# Side-chain swaps in a nanobody against a ChrR-like cupin

The target is a bacterial ChrR-like cupin domain-containing protein, possibly one domain of a longer chain. Its site combines several strands, a loop near the N-terminus and a C-terminal tail rich in glycine and alanine.

Target sequence: MNEAIQRQTAEMPWRAFPDAPGVSYKTLRKHEGGGLSLLLRFAPGASYHPHRHPGGEEYFVLEGELDDLGRAWAKGSYLWHPPGSVHRPSSRAGAVVLVILPQAVELLAGGAGYDA

Starting nanobody (VHH): EVQLVESGGGVVQPGRSLRLSCAASGFTFSDYRMHWVRQAPGKGLEWIGWIDQLYILKYNPSLKSLVTISRDDSTNTLYLQMNSLRAEDTAIYYCARSDPDKLPMEIDYWGKGTLVTVSS

Predicted starting complex, target first:
């Protein structure tokens, strides 16, 4: 029997990505099959690594603006990236984004390669 | 005590596939980034890739088309699937761990390795 999961996200700590300065996350749910639901926060000027979404990605901008697809997406924006999509999100203004991933994310060698 | 035990190595013909396993114990496996690294005879270490606690994957670009890394947090097991094996894939294959709160390549524990020999 599956049970509902609840999170009061304001009470959860942000965790940093050490290799992506200014990007932090809160894990909401790990999906069967390697998917993930999380909150993602960009400090002003931060960017995440270029990556591919084999299962696609949905996101909703909760605060600030996310720079993606060549423009800034303000609070209230919903975006869906289809399976196989590649992008490199960033935020000049800073952002908080709800992200839902049906499958594992693959970081690409672009920009940084596989570096440490 | 942290332990990483690789298995599934052996002698395999060129063109075949092989899946390696790494059984982890002594730590909360689901909280850590896990790596595969190999060392061919007479060569230095060659990093294959990692999968972290968020299921984020990163591969060595030169090996990306040949390998798939996965994890099963319910059995504390890391996997490496290798396809279309070639003689140059002969190596000792190591499972390794890094703390996700540190830089990814700061590996803190290594397995003993499992030997894969690709030979006619």
């Amino acid at each position: 029997m599956n049970e509902a999961i609840q999170r009061q996200t304001a009470e959860m700590p942000w965790r940093a990505f050490p290799d992506a300065p200014g990007v932090s996350y809160k894990t909401l749910r790990k999906h069967e099959g390697g998917g993930l639901s999380l909150l993602l926060r960009f400090a002003p000027g931060a960017s995440y690594h270029p990556h591919r979404h084999p299962g696609g990605e949905e996101y909703f901008v909760l605060e600030g603006e996310l720079d993606d697809l060549g423009r800034a997406w303000a609070k209230g924006s919903y975006l869906w990236h289809p399976p196989g999509s590649v992008h490199r999100p960033s935020s000049r203004a800073g952002a908080v984004v709800l992200v839902i991933l049906p499958q594992a994310v693959e970081l690409l060698a672009g920009g940084a390669g596989y570096d440490a | 005590e942290v332990q990483l035990v690789e298995s599934g190595g052996g002698v395999v013909q060129p063109g075949r596939s092989l899946r390696l396993s790494c059984a982890a114990s002594g730590f909360t496996f689901s909280d850590y980034r896990m790596h595969w690294v190999r060392q061919a005879p007479g060569k230095g270490l060659e990093w294959i890739g990692w999968i972290d606690q968020l299921y984020i994957l990163k591969y060595n670009p030169s090996l990306k088309s040949l390998v798939t890394i996965s994890r099963d947090d319910s059995t504390n097991t890391l996997y490496l699937q290798m396809n279309s094996l070639r003689a140059e894939d002969t190596a000792i294959y190591y499972c390794a761990r890094s703390d996700p709160d540190k830089l990814p390549m700061e590996i803190d524990y290594w397995g003993k390795g499992t030997l894969v020999t690709v030979s006619s």

Every complex described here is modelled, and every outcome is a prediction drawn from those models rather than a measurement. Residues are numbered sequentially along each chain, not by an antibody scheme.

Initially, the binder's CDR2 pairs its backbone with target Val105 and Leu107, while CDR3 meets target Arg15, Pro18 and Asp19. All swaps are in the binder. Each mutant is made from, and compared with, the working design, the best so far.

## p.Tyr55Thr and p.Tyr59Lys

With p.Tyr55Thr and p.Tyr59Lys, the predicted effect is neutral, and the starting design stays. Tyr55 rests against target Lys30, Gly34 and Ala104, whereas threonine hydrogen-bonds to the Gly34 backbone. Target Glu106 loses most of its contact with binder position 59 and its salt bridge to binder Lys64, but now meets binder Leu57. Gains and losses may cancel.

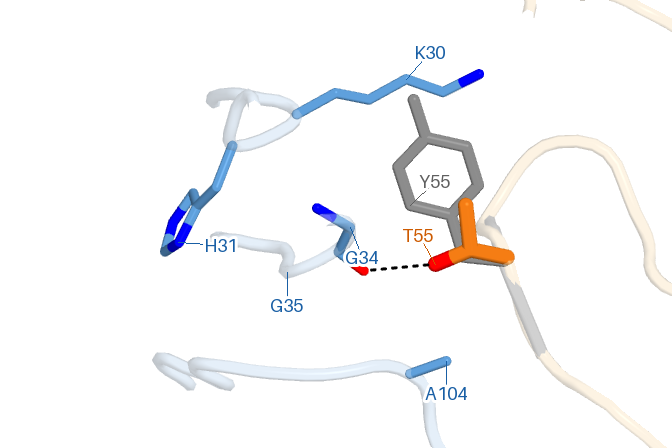
The p.Tyr55Thr swap, with the old side chain gray, the new one orange, and target residues including Lys30, Gly34 and Ala104 blue. Only one of the repeated predictions is pictured each time, with dashes for its possible hydrogen bonds; the text follows the consensus of the predictions, so the two can differ.

## p.Ile56Val and p.Asp101Trp

The mutant carrying p.Ile56Val and p.Asp101Trp ranks far lower. Beforehand, Ile56 touches target Leu107 and Asp101 forms a salt bridge with target Arg15. Shortening a hydrophobic side chain or removing the charge could hurt, but the mutant cannot be placed reliably enough to tell.

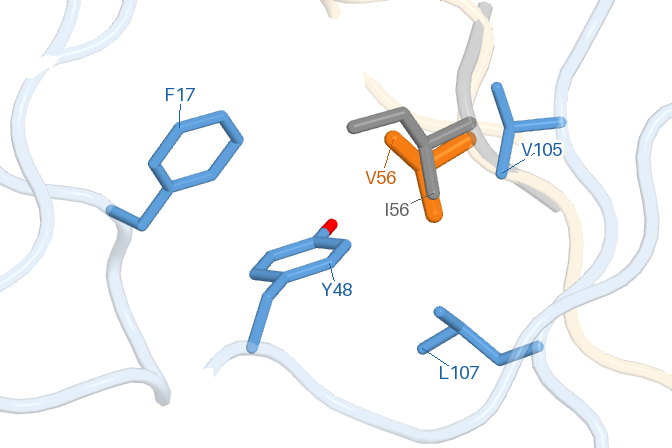
The p.Ile56Val swap beside target Phe17, Tyr48, Val105 and Leu107.

## p.Pro100Leu and p.Asp101Phe

Together, p.Pro100Leu and p.Asp101Phe have a strongly negative predicted effect. No dependable binding position emerges. Phenylalanine cannot reproduce the charge pairing of Asp101 with target Arg15. Pro100 only grazes target Arg15 and Pro18, though its ring may help shape CDR3.

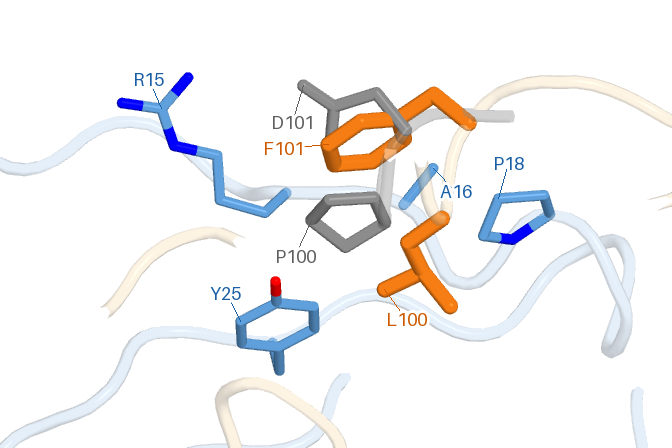
The p.Pro100Leu and p.Asp101Phe swaps near target Arg15, Ala16, Pro18 and Tyr25.

## p.Pro100Ile and p.Lys102Asn

Combining p.Pro100Ile with p.Lys102Asn gives a mutant that ranks far lower. Its placement is uncertain, and the old contacts do not explain why, since both original residues hardly reach the target. Proline restricts the backbone, so a change in loop conformation is one possibility.

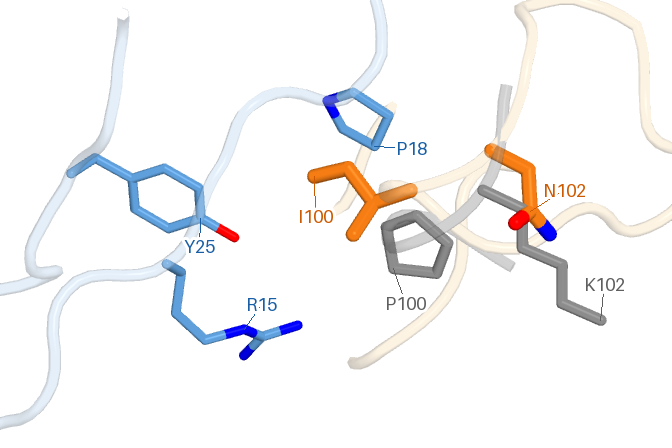
The p.Pro100Ile and p.Lys102Asn swaps overlaid on the earlier pose, with target Arg15, Pro18 and Tyr25.

## p.Leu57Met and p.Lys58Trp

The predicted effect of p.Leu57Met with p.Lys58Trp is positive, and both enter the working design. Met57 keeps the backbone hydrogen bonds to target Val105 and Leu107 and adds packing against Ala104 and Glu106. Where Lys58 meets target Leu107 and Tyr114, Trp58 covers Leu107, Gly111 and Ala112. Binder Ile56 also gains target Phe17, and binder Met105 gains target Ala112.

Flexible methionine may fit along the strand, while a broad indole plausibly suits small tail residues that leave their backbone accessible. Either swap, or both, could be responsible.

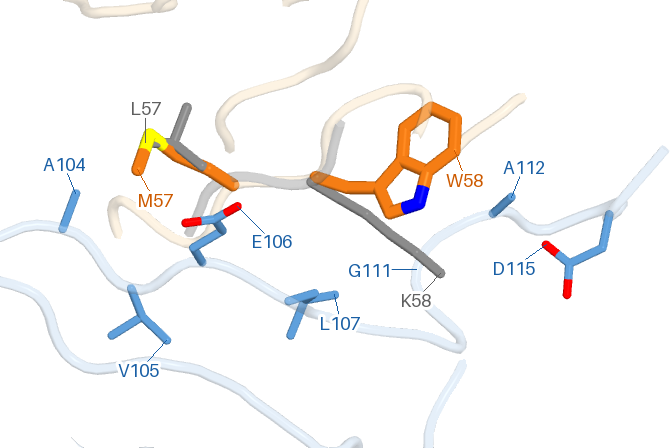
The p.Leu57Met and p.Lys58Trp swaps with target Ala104 through Leu107, Gly111, Ala112 and Asp115.

## p.Ser30Gly and p.Tyr59Phe

After p.Ser30Gly and p.Tyr59Phe, the ranking is about the same, and neither is kept. Binder position 30 hydrogen-bonds to target Lys30 through its backbone, which glycine can also do. Phe59 makes less contact with target Glu106 than tyrosine does, again suggesting that this packing matters little.

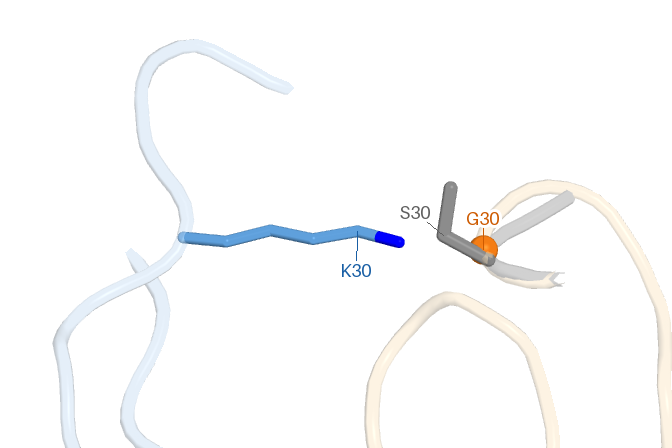
The p.Ser30Gly swap next to target Lys30.

## p.Gln53Phe and p.Asp101Val

For p.Gln53Phe and p.Asp101Val, the predicted effect is strongly negative. Phe53 retains the backbone bond to target Lys30 and lies against target Tyr25, but cannot replace glutamine's hydrogen bond to that tyrosine. Asp101 merely brushes target Pro18 in the current working design, and valine finds no lasting contact. The lost hydrogen bond is a plausible cause, although the lost charge may contribute.

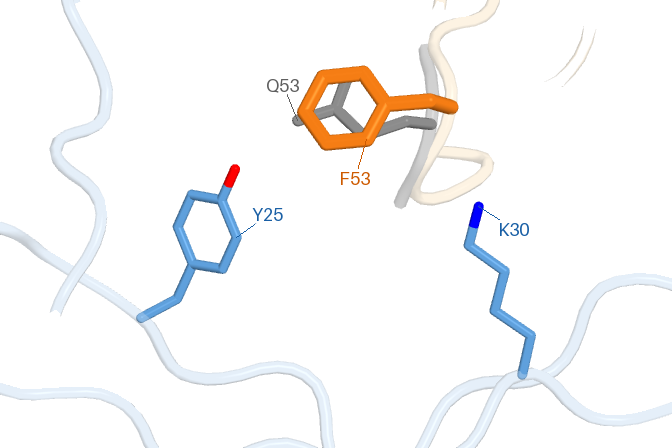
The p.Gln53Phe swap with target Tyr25 and Lys30.

## p.Ile56Trp and p.Pro100Ile

With p.Ile56Trp and p.Pro100Ile, the design ranks lower. Ile56 touches target Phe17 and Leu107, while tryptophan reaches target Phe17, Leu36, Leu38, Tyr48, Leu101, Ala104 and Val105. Ile100 adds contact with target Arg15. However, binder Ser30 loses its bond to target Lys30, and binder Tyr55 leaves target Gly34 and Ala104. The bulky ring may gain its contacts by displacing its neighbours.

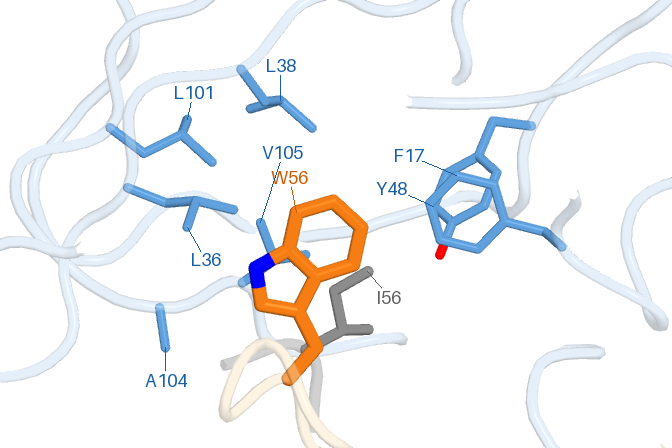
The p.Ile56Trp swap among target Phe17, Leu36, Leu38, Tyr48, Leu101, Ala104 and Val105.

## p.Tyr55Ala and p.Pro100Glu

The pairing of p.Tyr55Ala and p.Pro100Glu ranks far lower. Its modelled complex is unreliable. In the working design, Tyr55 covers target Gly34 and Ala104 and pairs its backbone with Val105. Alanine lacks both that ring and a hydroxyl like that of the threonine tried earlier. Replacing Pro100, which scarcely meets target Pro18, could also disturb CDR3.

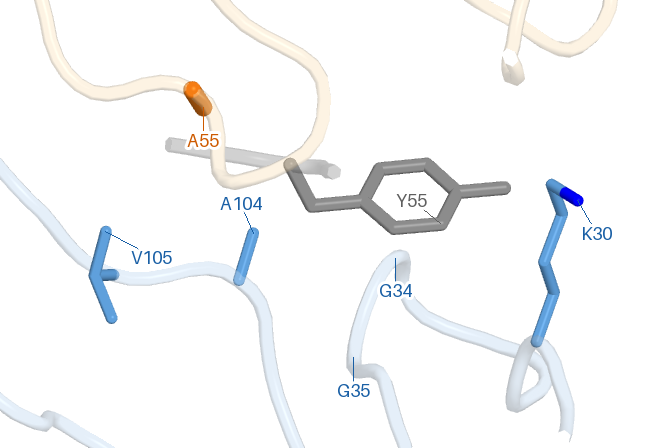
The p.Tyr55Ala swap near target Lys30, Gly34, Gly35, Ala104 and Val105.

## p.Leu54Phe and p.Ile56Glu

Introducing p.Leu54Phe and p.Ile56Glu has a large negative predicted effect. The mutant has no trustworthy pose. Leu54 normally nestles against target Phe17, Tyr25 and Leu36, and Ile56 against target Phe17 and Leu107. Phenylalanine may crowd this hydrophobic patch, and burying a glutamate there would probably be costly.

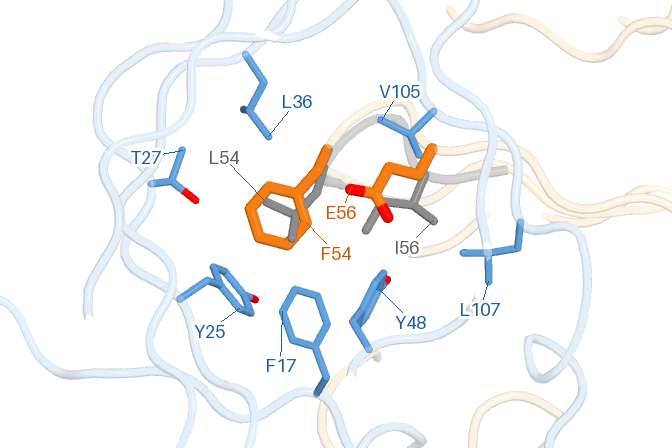
The p.Leu54Phe and p.Ile56Glu swaps overlaid on the earlier pose, with target residues including Phe17, Tyr25, Leu36 and Leu107.

## p.Met57Asn and p.Met105Tyr

A mutant with p.Met57Asn and p.Met105Tyr ranks far lower. Asn57 preserves the strand pairing and contact with target Glu106, but loses Ala104. Position 105 moves from target Ala112 and Tyr114 to Gly113 and Tyr114. Short, polar asparagine may suit the strand poorly, though these modest contact changes do not explain so large a drop.

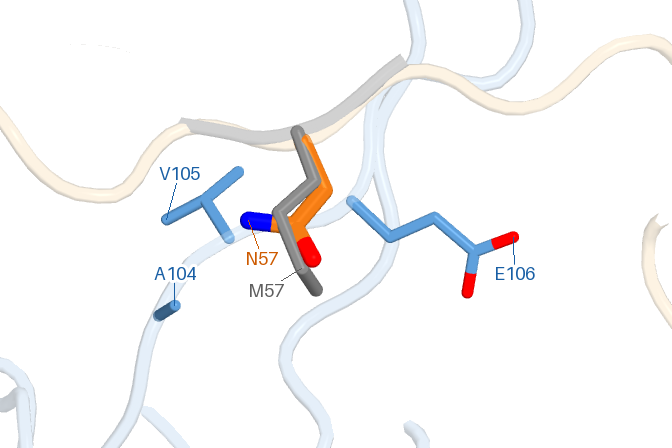
The p.Met57Asn swap alongside target Ala104, Val105 and Glu106.

## p.Ser30Trp and p.Met57His

The predicted effect of p.Ser30Trp and p.Met57His is strongly negative. Trp30 keeps the backbone bond to target Lys30 and also leans on that residue. His57 holds none of methionine's contacts, including the backbone bonds to target Val105 and Leu107. Binder Tyr55 loses target Ala104 and Val105, and binder Trp50 loses target Leu107. The breakdown of strand pairing seems the likeliest explanation.

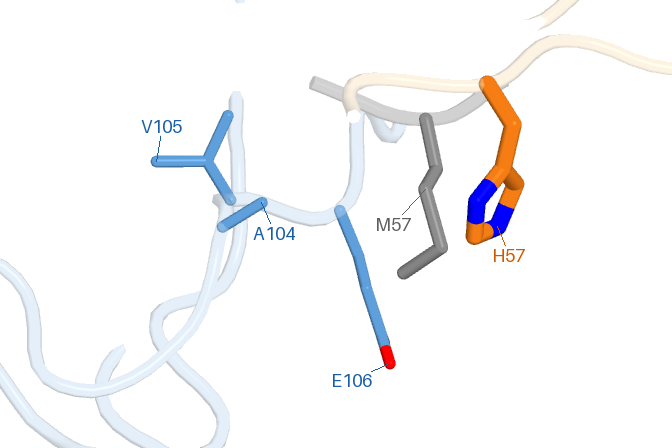
The p.Met57His swap alongside target Ala104, Val105 and Glu106.

## p.Trp58Lys and p.Leu103Trp

Making p.Trp58Lys and p.Leu103Trp leaves the ranking essentially level, so the working design stands. The restored Lys58 trades tryptophan's packing for a hydrogen bond to the target's Gly110 backbone and a salt bridge with Asp115. Leu103 touches only target Pro18, whereas Trp103 adds Asp19 and takes over Gly111 and Ala112. Binder Pro104 loses target Asp19. One swap may be offsetting the other.

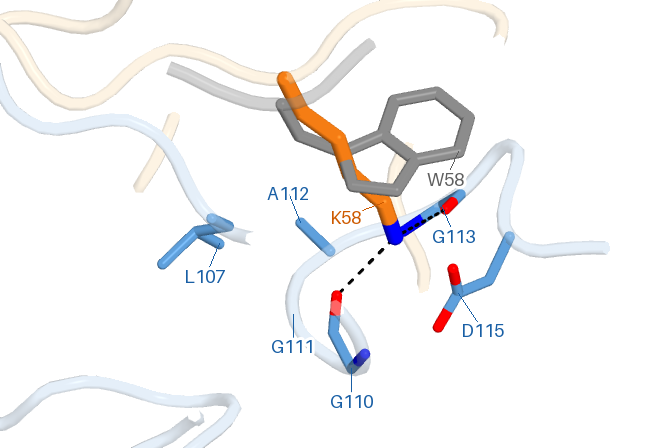
The p.Trp58Lys swap with target Leu107, Gly110 through Gly113, and Asp115.

## p.Gln53Tyr and p.Met57Ala

With p.Gln53Tyr and p.Met57Ala, the mutant ranks far lower. Its position on the target is unresolved, so only the old contacts offer clues. Tyrosine may be too large to reproduce the hydrogen bond from Gln53 to target Tyr25, and alanine removes most of the side chain that lies against target Ala104 and Glu106.

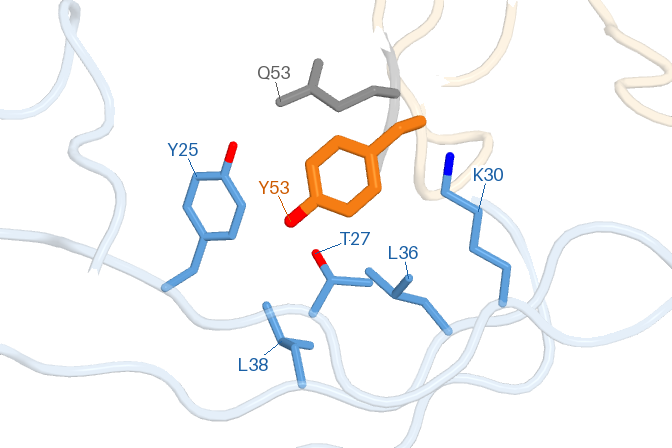
The p.Gln53Tyr swap overlaid on the earlier pose, with target Tyr25, Thr27, Lys30, Leu36 and Leu38.

## p.Tyr55Phe and p.Leu103Trp

Together, p.Tyr55Phe and p.Leu103Trp have a positive predicted effect and are carried forward. Phe55 keeps tyrosine's contacts with target Gly34, Ala104 and Val105, so the hydroxyl appears dispensable. Trp103 extends beyond target Pro18 to Asp19, Gly110, Gly111 and Gly113. Binder Trp58 gains target Tyr114, binder Met105 exchanges packing on target Ala112 for a backbone bond to Gly113, and binder Pro104 loses target Asp19.

A ring bridging the target's loop and tail, this time with Trp58 retained, could explain the gain, but the share due to Phe55 is unknown.

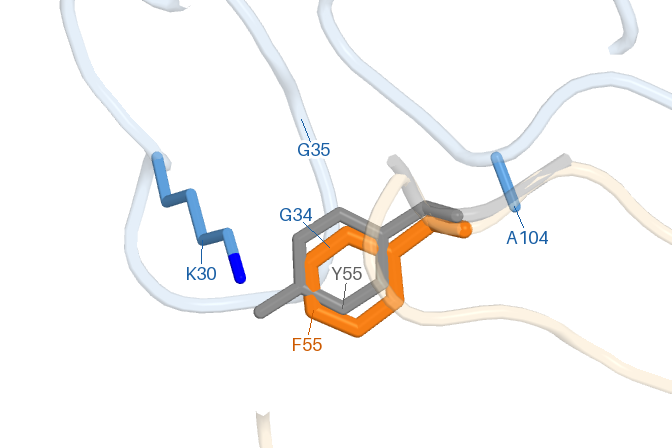
The p.Tyr55Phe swap near target Lys30, Gly34, Gly35 and Ala104.

## p.Trp58Phe and p.Trp103Arg

The combination of p.Trp58Phe and p.Trp103Arg ranks far lower. Phe58 holds target Leu107 and Gly111 and adds Ala109, but gives up Ala112 and Tyr114. Arg103 has no persistent partner, and binder Met105 loses its backbone bond to target Gly113. Broad aromatic coverage of the tail therefore seems valuable.

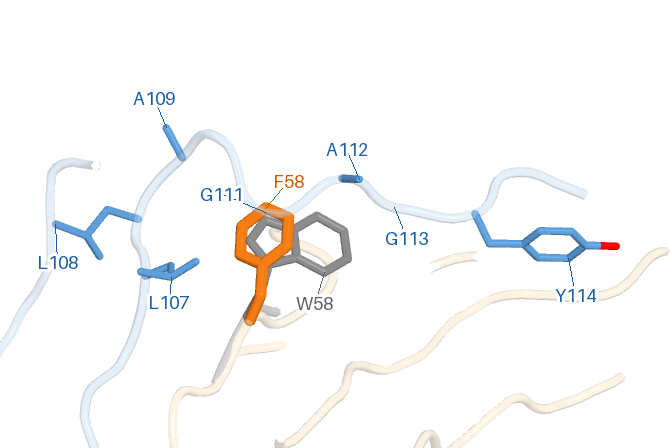
The p.Trp58Phe swap with target Leu107 through Ala109 and Gly111 through Tyr114.

## p.Ile56Val and p.Met105His

For p.Ile56Val with p.Met105His, the predicted effect is negative. Valine keeps target Leu107 but no longer reaches Phe17. Met105 has backbone bonds to target Gly113 and Asp115 and packs against Gly113 and Tyr114, while histidine touches only Ala112. Other tail contacts shift too: binder Trp50 moves its hydrogen bond from target Gly111 to Ala112, and binder Trp58 exchanges target Tyr114 for Leu108. Either the thinner hydrophobic packing or histidine's fit could be responsible.

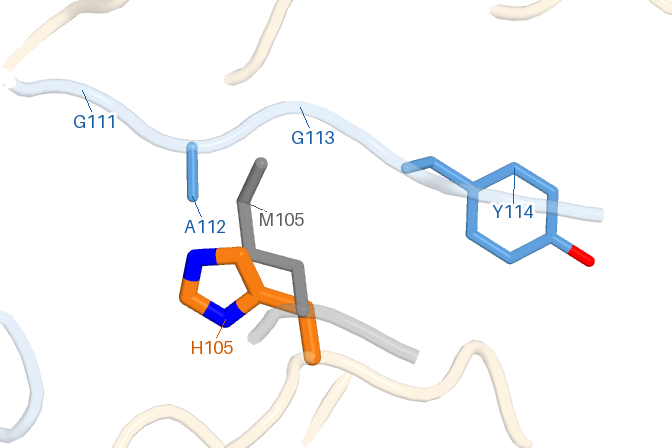
The p.Met105His swap beside target Gly111 through Tyr114.

## p.Gln53His and p.Met105Pro

The mutant bearing p.Gln53His and p.Met105Pro ranks higher and becomes the working design. His53 preserves the hydrogen bonds to target Tyr25 and Lys30, its compact ring offering polar atoms that phenylalanine lacks. Pro105 gives up methionine's backbone bonds and rests on target Ala112. Binder Trp50 leaves target Leu107 and Gly111 to bond with Ala112, while binder Trp47 and Trp58 gain target Gly113 and Leu108, respectively.

Much the same rearrangement occurs in the lower-ranking His105 mutant, so it cannot alone explain the gain. Proline may stiffen CDR3, or His53 may fit better.

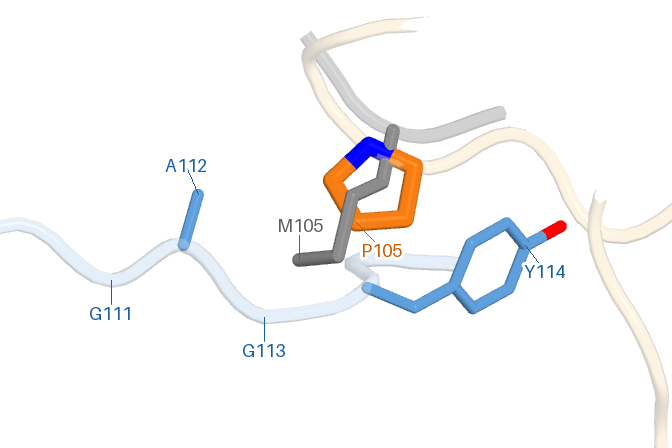
The p.Met105Pro swap beside target Gly111 through Tyr114.

## p.Asp101Trp and p.Ile107Tyr

Adding p.Asp101Trp and p.Ile107Tyr has a negative predicted effect. In this working design Asp101 forms a salt bridge with target Arg15, which tryptophan replaces with simple packing. Binder Tyr107 touches target Tyr114 as isoleucine does, but binder Trp110 loses its contact there. Lost charge pairing and crowding around the tail are both plausible causes.

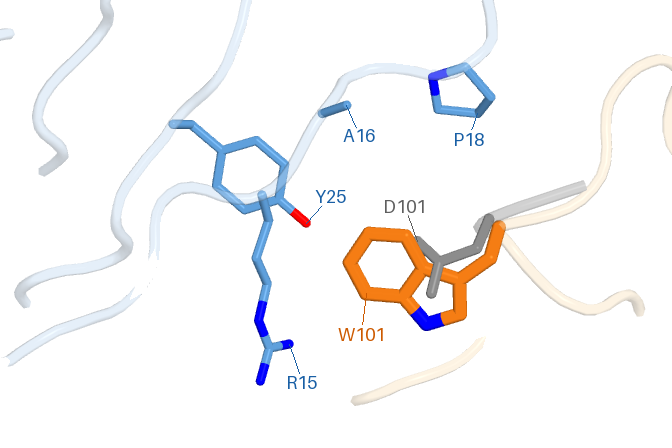
The p.Asp101Trp swap near target Arg15, Ala16, Pro18 and Tyr25.

## The resulting design

The best design overall carries p.Gln53His, p.Tyr55Phe, p.Leu57Met, p.Lys58Trp, p.Leu103Trp and p.Met105Pro. It ranks far higher than the start, and its interface is predicted with confidence.

Final sequence: EVQLVESGGGVVQPGRSLRLSCAASGFTFSDYRMHWVRQAPGKGLEWIGWIDHLFIMWYNPSLKSLVTISRDDSTNTLYLQMNSLRAEDTAIYYCARSDPDKWPPEIDYWGKGTLVTVSS

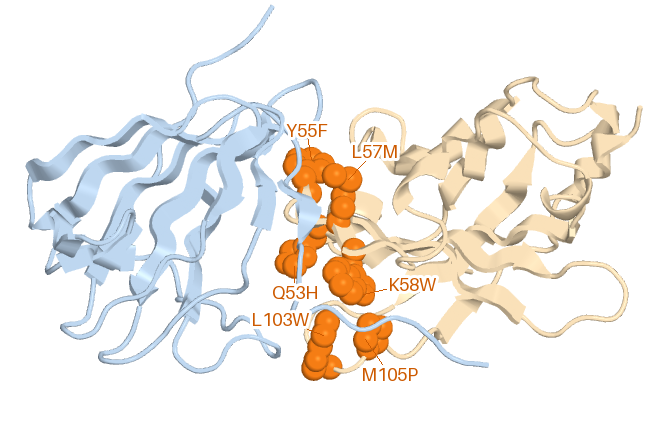
The whole final complex, with the target pale blue, the binder pale orange and side chains that differ from the start as orange spheres.

## What this target wants from a binder

The predictions favor a CDR2 whose backbone pairs with target Val105 and Leu107, with phenylalanine at binder position 55 and methionine at 57 packing alongside. Medium-sized aliphatic side chains at binder positions 54 and 56 suit the patch formed by target Phe17, Tyr25, Leu36 and Leu107. Binder position 53 appears to need a hydrogen-bond partner for target Tyr25, such as histidine or glutamine.

Against the target's tail, the models favor tryptophans at binder positions 58 and 103, the latter also reaching target Pro18 and Asp19. The preferred CDR3 has prolines at 100 and 105 and an aspartate at 101 facing target Arg15. The binder's framework contributes too: Lys64 and Asp73 pair with target Glu106 and Lys30, and binder Trp47 and Trp110 meet target Tyr114.

Binder positions 30 and 59 tolerate some change. The predictions disfavor mutants with alanine, asparagine or histidine at 57, a smaller, bulkier or charged residue at 56, phenylalanine or tyrosine at 53, or replacements for Pro100 or Asp101. Because the swaps come in pairs, each preference is an inference. Taken together, they favor added packing that leaves the strand pairing and its neighbouring contacts intact.